The site considered here, on the L-threonylcarbamoyladenylate synthase of Methanonatronarchaeia, poses a problem of mixed chemistry. Aromatic and aliphatic side chains lie among lysines and glutamates, so a binder must cover an oily surface without stranding the neighbouring charges away from water.

The target sequence is: MFKKAVNALKNKEVIVYPTETVYGLGADAKSSQAIKKVFEVKKRPLNKPISIAVSSMDMIEEVAKLNYFKREIIKKILPGPVTLLLDSKNNLPDNLTAGSNKIGIRMPDNELALKIIKRFGGPITSTSANISGTNPPNTPREVNLDVDVVVDNGRTILQLPSTIIDLEEGKIKRRGPLTKSSFIKIFWN

The starting design, a helical minibinder of 63 residues, is: DEKKEYLKDALALANFLGEDEAEKFMKKVLKKYMSPDLVKELLKKLKEIMKRRKKNDDDDDDF

The two are predicted to dock like this:
């Protein structure tokens, strides 16, 4: 299944992949063609941007504007159940960002997901693997999408979509599984 | 201009972790990167801005 997932990504196809939060819908984030399939499969409005999943700080640096202090913040938060909104280098397809100058970054705390992204060698889309407006899937059986490659890693641990933080503005855009106290513990651990 | 960006990032951190945590992290991280005098200057500015913001925002916990 791992090799099938990597090959599908290389062929501009979509996959379903596990995370610690919910199952994600992945495609080559550098391909407008592959991104278009993500919008079609989940029936997502074209004006809603899609985040990316990465496996390393280097991948983040390639697509987002970082400084020394911001990198140190990110190292404390990722990998983890957080999607960070950062200022974009504007080098990803326009249909991914939907006209925004920010990019959402996820580094999933899931060994299989990280291996898929690393072997693929580039960022993939990070969005829940459900029809827009319906519940995100916590198991492969809950996936109700027209996708041939589904990477099964059982039930997700957290079963809530990621916390979305706009790191540029310091605002919570979506509450997820982390509490403030849990966040502080992770930050100083 | 680089100082402006670090201050902006520290303010963002303070908004979701709190001022004390942001100051502690700023001290820890920036001491490896810049002079103690510059770190003190940035911390002073952070405190001034956060003091102004407390006038408008209290008990806001978005987590």
């Amino acid at each position: 299944m791992f090799k099938k997932a990597v090959n599908a990504l290389k062929n501009k196809e979509v996959i379903v992949y596990p995370t610690e939060t919910v199952y994600g819908l992945g495609a080559d984030a550098k391909s407008s063609q592959a991104i278009k399939k993500v919008f079609e499969v989940k029936k997502r409005p074209l004006n809603k941007p899609i985040s990316i999943a990465v496996s390393s700080m280097d991948m983040i640096e390639e697509v987002a504007k970082l400084n020394y202090f911001k990198r140190e913040i990110i190292k404390k938060i990722l990998p983890g159940p957080v999607t960070l909104l950062l200022d974009s280098k504007n080098n990803l397809p326009d249909n991914l960002t939907a006209g925004s100058n920010k990019i959402g970054i996820r580094m999933p705390d899931n060994e299989l997901a990280l291996k898929i992204i690393k072997r693929f060698g580039g960022p993939i889309t990070s969005t829940s693997a459900n029809i827009s407006g319906t519940n995100p899937p916590n198991t492969p059986r809950e996936v109700n999408l027209d996708v041939d490659v589904v990477v099964d890693n059982g039930r997700t641990i957290l079963q809530l979509p990621s916390t979305i933080i706009d790191l540029e503005e310091g605002k919570i855009k979506r509450r997820g599984p982390l509490t403030k106290s849990s966040f502080i513990k992770i930050f100083w651990n | 201009d680089e100082k402006k960006e670090y201050l902006k990032d520290a303010l963002a951190l303070a908004n979701f972790l709190g001022e004390d945590e942001a100051e502690k992290f700023m001290k820890k991280v920036l001491k490896k990167y810049m002079s103690p005098d510059l770190v003190k200057e940035l911390l002073k500015k952070l405190k001034e801005i956060m003091k102004r913001r407390k006038k408008n925002d209290d008990d806001d916990d978005d987590f």

All structures and binding effects described here are computed rather than measured. Each design is made from, and compared with, the best one so far, called the reference. Swaps always refer to the binder, which meets the target mainly through its first two helices.

The first design makes the swap F16L in helix 1, where the phenylalanine rests against target residues I165, G170 and F183. Per the model, F16L probably boosts affinity, and it enters the reference. Leucine keeps those partners and adds the target's K171, while binder D9 settles against target K70. A smaller, non-planar side chain may simply fit this junction of strand and helix more comfortably than a ring.

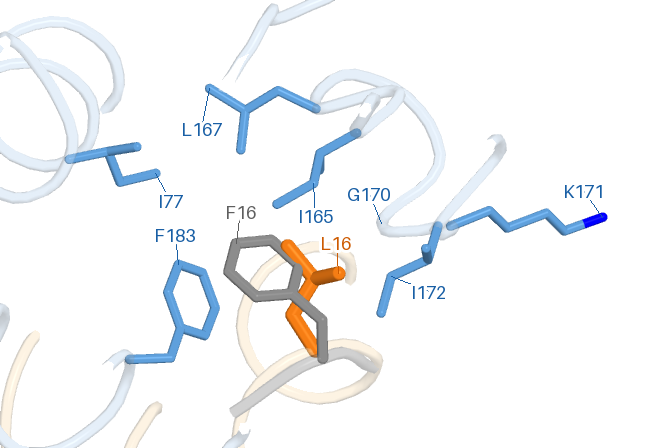
F16L beside target I165, G170, K171 and F183, with the old side chain in gray, the new one in orange and target residues in blue. Dashes in these pictures mark polar contacts in a single prediction; a bond that most other predictions lack is treated as absent in the text.

The next design pairs L17Q in helix 1 with E21T in helix 2. The leucine lies against target F183, I184 and F187, and the glutamate hydrogen-bonds to target W188. The predicted verdict is that binding worsens, so the reference stands. Q17 loses I184, T21 touches F187 instead of bonding to W188, and binder F25 also loses W188. Either a polar amide on an oily patch or the loosened hold on the tryptophan could be responsible.

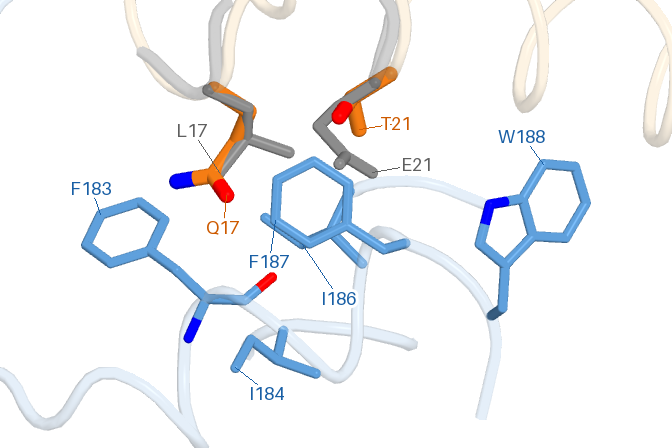
L17Q and E21T near target F183, I184, F187 and W188.

Y33V replaces a helix 2 tyrosine that leans on the target's Y68. The modelled grip tightens, and the swap is kept. Valine still touches Y68, which now forms a hydrogen bond with the backbone of binder V29. Removing the bulky ring plausibly lets the target tyrosine sit better against the helix.

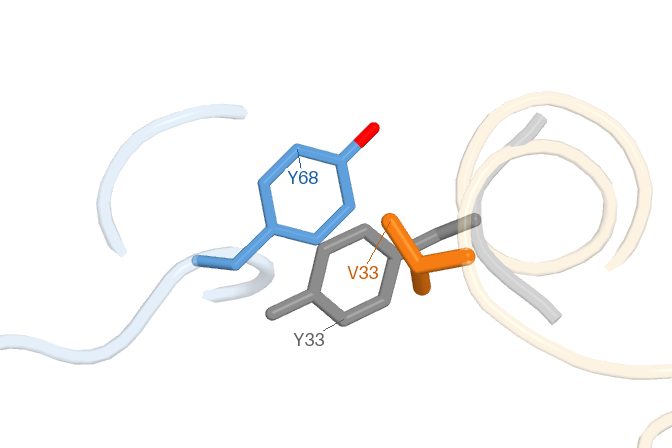
Y33V next to target Y68.

D9Q and N15H together alter the polar contacts of helix 1. D9 hydrogen-bonds to target N67, touches F69 and forms a salt bridge with K70, although it lies near the like charge of E168. N15 hydrogen-bonds to the backbone of target E169 and touches G170. With these swaps the binder likely ranks far below the reference, and neither is kept. The model cannot place it reliably on the target. Both original residues make bonds that depend on reach and direction, which larger side chains could spoil, but their shares cannot be separated here.

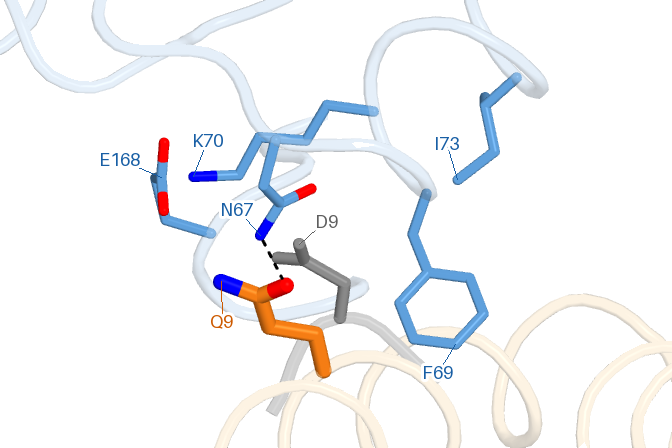
D9Q with target N67, F69, K70 and E168.

Another design combines Y6R with V33I. In helix 1, Y6 lies across target N67, Y68 and F69, while V33 meets Y68 from helix 2. Introducing the pair brings a large predicted decline in binding, and the reference is unchanged. Arginine only grazes N67 and binder A10 loses target F69, whereas isoleucine retains Y68. Loss of the tyrosine's aromatic packing is the more evident explanation, though the added bulk at position 33 may contribute.

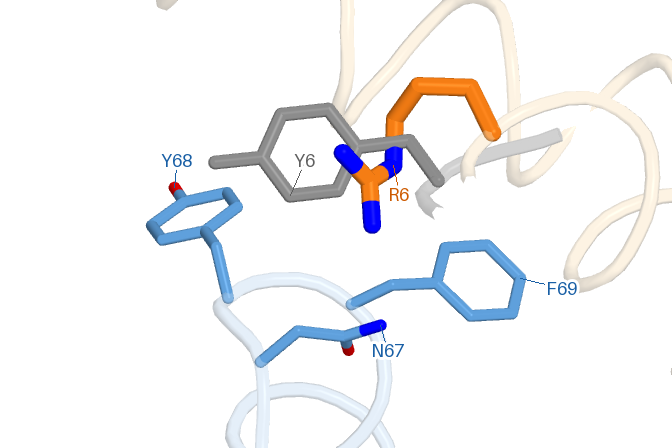
Y6R alongside target N67, Y68 and F69.

E21D and E41D each shorten an acidic side chain by one methylene. E21 bonds to target W188, while E41, in helix 3, has no lasting contact with the target. According to the model, the pair probably raises affinity, and both are carried forward. D21 keeps the hydrogen bond and also lies against W188, and binder L17 gains contact with target I184, although the backbone bond from V29 to target Y68 disappears. A shorter acid may draw this end of the interface closer, but an indirect effect of E41D cannot be excluded.

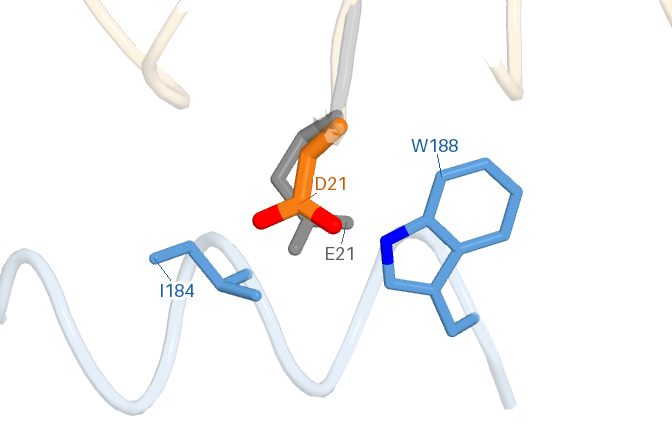
E21D beside target I184 and W188.

L16I and F25Y change hydrophobic residues on both contact helices. L16 touches target I165, G170, K171 and F183, and F25 sits among target F69, E72, I73, K76, F187 and W188. The predicted grip loosens greatly, and the design is set aside. Isoleucine loses I165 and K171, while tyrosine exchanges packing against E72 for a hydrogen bond to its backbone. Branching next to the main chain may limit the reach of residue 16, and burying a hydroxyl at 25 may cost more than its bond returns.

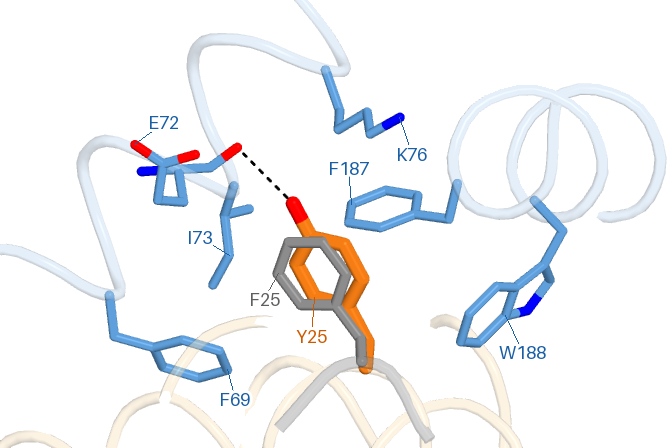
F25Y among target F69, E72, I73, K76, F187 and W188.

N15A, made alone, removes the amide that bonds to the backbone of target E169 beside G170. This binder is expected to rank far below the reference and is not retained. No dependable bound arrangement emerges. Since alanine is generally well suited to a helix, the loss more probably reflects the missing hydrogen bond than a damaged fold.

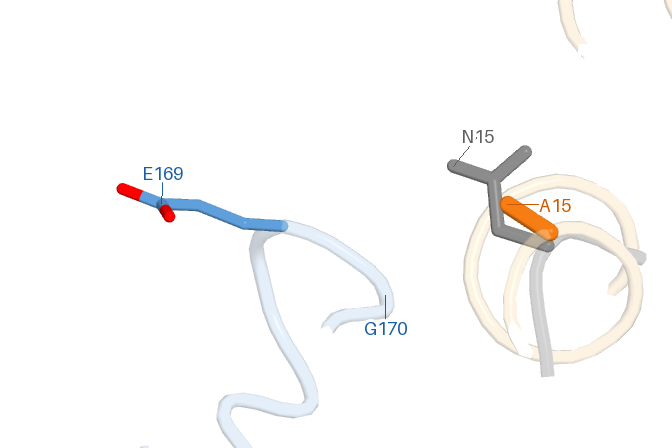
N15A near target E169 and G170.

N15L offers the same target residues, E169 and G170, a side chain close to asparagine in size and shape. The swap yields a steep decline in computed binding, so N15 stays. Again the model finds no placement it can trust. Leucine supplies bulk but no side-chain hydrogen bond, which strengthens the inference that this position depends on its amide.

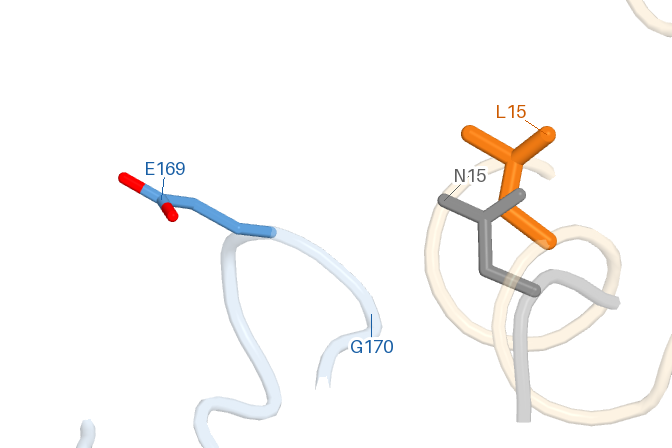
N15L near target E169 and G170.

D9N and L17I are both conservative swaps in helix 1. D9 bonds to target N67 and sits between the charges of K70 and E168, while L17 covers target F183, I184 and F187. Per the model, the pair probably leaves affinity about where it is, and the reference stays. N9 keeps N67 and F69 but gives up both the salt bridge and the repulsion, changes that may offset each other. I17 holds the two phenylalanines and loses I184. Elsewhere, target Y68 loses binder Y6 but regains its bond to the V29 backbone. Both swaps appear tolerable, unless one masks the other.

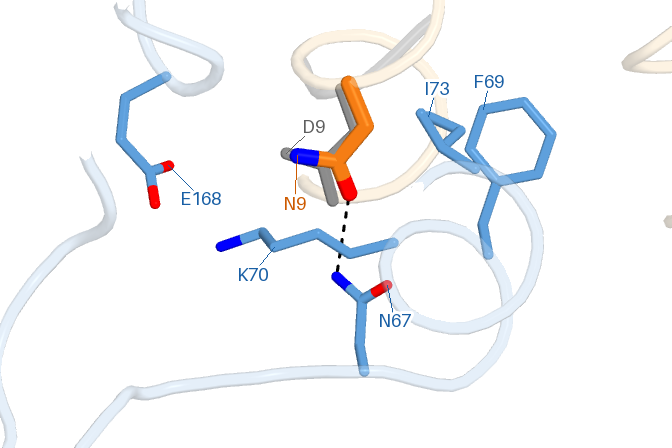
D9N with target N67, F69, K70 and E168.

L17K puts a charge where leucine meets target F183, I184 and F187. The computed verdict is much worse binding, and leucine is retained. The complex is too uncertain for new contacts to be read. A likely cause is the cost of stripping water from an ammonium group on a nonpolar patch.

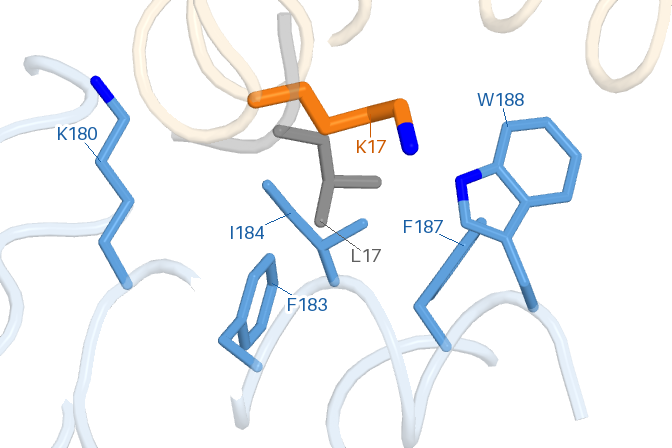
L17K near target K180, F183, I184 and F187.

L16M substitutes an unbranched chain for the leucine lodged against target I165, G170, K171 and F183. The modelled grip slackens sharply, and the swap is dropped. The binder has no well-defined position, so contacts cannot explain the size of the loss. Methionine's flexibility may count against it, and the comparison with phenylalanine likewise suggests that shape matters here beyond hydrophobicity.

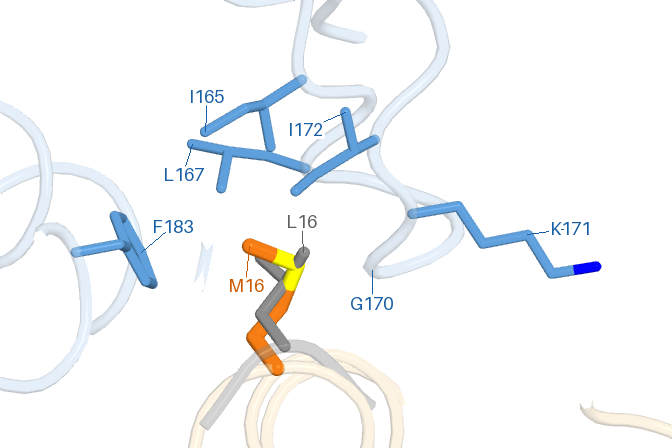
L16M beside target I165, G170, K171 and F183.

L13V comes with K32L. L13, in helix 1, spans target I73 and F187, whereas K32, in helix 2, only brushes target Y68. With both swaps the binder likely falls far below the reference, which remains as it is. The model settles on no convincing complex. Valine may be too short to bridge the two target helices, although K32L also removes a charge and could share the blame.

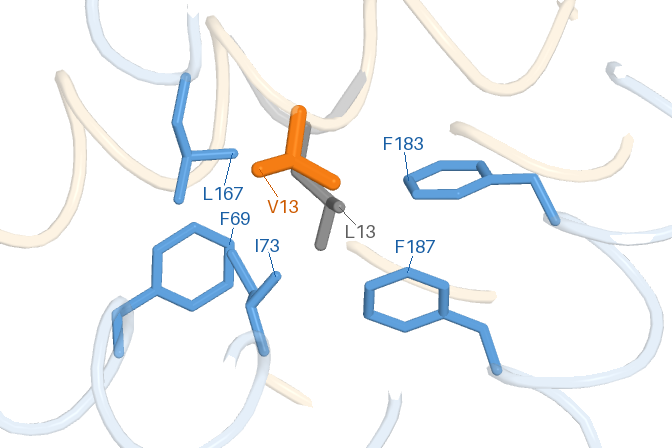
L13V among target F69, I73, F183 and F187.

Y6L and L13T replace the tyrosine lying over target N67, Y68 and F69 and the leucine touching target I73 and F187. Together they produce a large drop in predicted binding and are discarded. The binder's placement is again unresolved. Threonine is short like valine and more polar, and leucine lacks the ring of Y6, so lost packing at either position could account for the result.

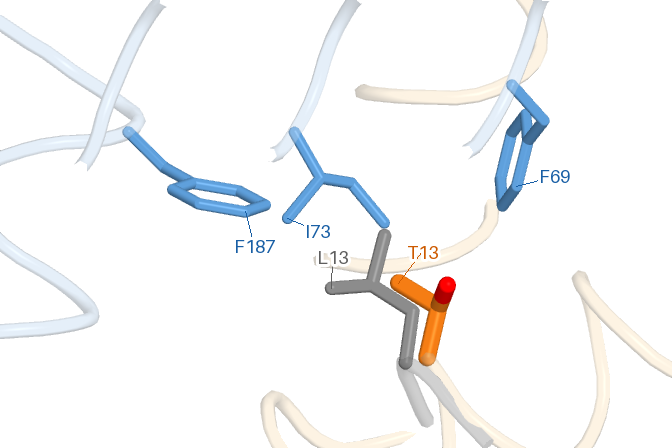
L13T with target F69, I73 and F187.

D62E and F63L alter the binder's terminal loop, where neither residue keeps a steady hold on the target in the reference. The model indicates that the pair probably lowers affinity a great deal, and it is not adopted. The new residues make no persistent contact either, and the interface offers no explanation.

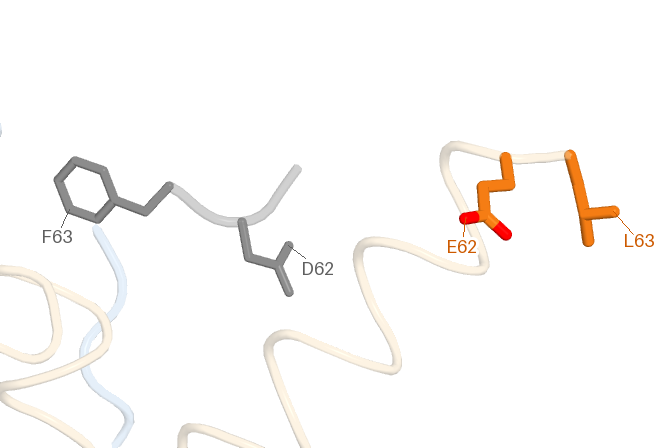
F63L and D62E, with the old binder laid onto the new pose and no target residue close enough to be drawn.

V29T is paired with I49A. V29, in helix 2, touches target Y68, F69 and E72, while I49, in helix 3, has no regular target partner. The predicted verdict is improved binding, and both swaps join the reference. T29 preserves valine's contacts, its backbone hydrogen-bonds to Y68, and binder L30 now reaches Y68 too. Threonine has nearly valine's shape, and its polarity may suit a spot bordered by a tyrosine and a glutamate. I49A might also adjust how the helices sit, so neither swap earns sole credit.

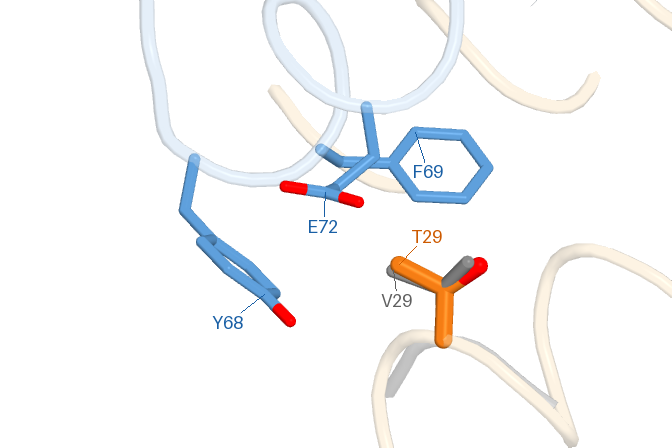
V29T beside target Y68, F69 and E72.

L17M and F25Y change the leucine on target F183, I184 and F187 and the phenylalanine surrounded by target F69, E72, I73, K76, F187 and W188. The computed grip loosens, and the reference is kept. Methionine retains leucine's partners, and binder L13 gains target F183. Y25 again bonds to the E72 backbone but here loses W188, and T29 loses its backbone bond to target Y68. Both designs containing F25Y fare worse, which casts suspicion on the hydroxyl, although it is never tested alone.

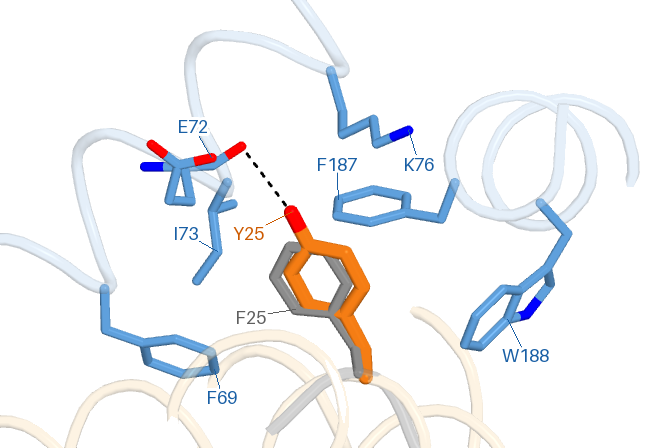
F25Y with target F69, E72, I73, K76, F187 and W188.

The best design overall carries F16L, E21D, V29T, Y33V, E41D and I49A. It is predicted to bind far better than the starting design, and its interface is modelled with confidence.

Its sequence is: DEKKEYLKDALALANLLGEDDAEKFMKKTLKKVMSPDLVKDLLKKLKEAMKRRKKNDDDDDDF

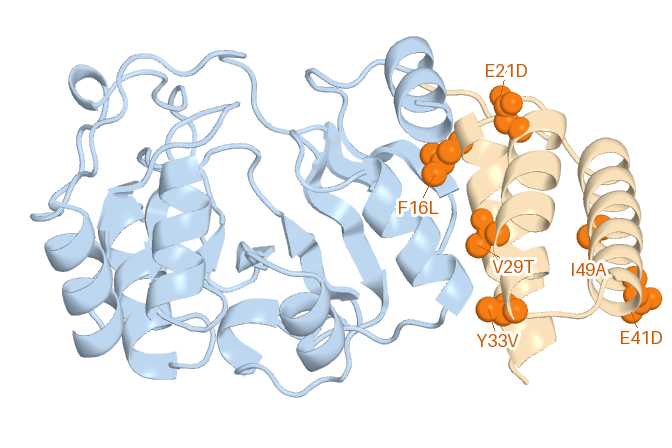
The whole final complex, with the target in pale blue, the binder in pale orange and the side chains that differ from the start as orange spheres.

The predictions favor a binder that covers target F69, I73, F183 and F187 with closely fitted nonpolar side chains, here L13, L16, L17 and F25. The evidence is most direct at binder position 16, where leucine outperforms both phenylalanine and methionine, and at 17, which seems to accept isoleucine but not lysine. Paired swaps suggest, less firmly, keeping leucine at 13, phenylalanine at 25 and tyrosine at 6. Around target Y68, compact residues are favored, with valine at 33 and, tentatively, threonine at 29.

At the edges of this patch, the predictions favor short polar side chains with specific partners: asparagine at 15 for the backbone of target E169, aspartate at 21 for target W188, and aspartate or asparagine at 9 for target N67. They argue against removing the amide at 15, placing charged or polar groups in the hydrophobic centre, and assuming that similar side chains are interchangeable, even in a tail with no steady hold on the target.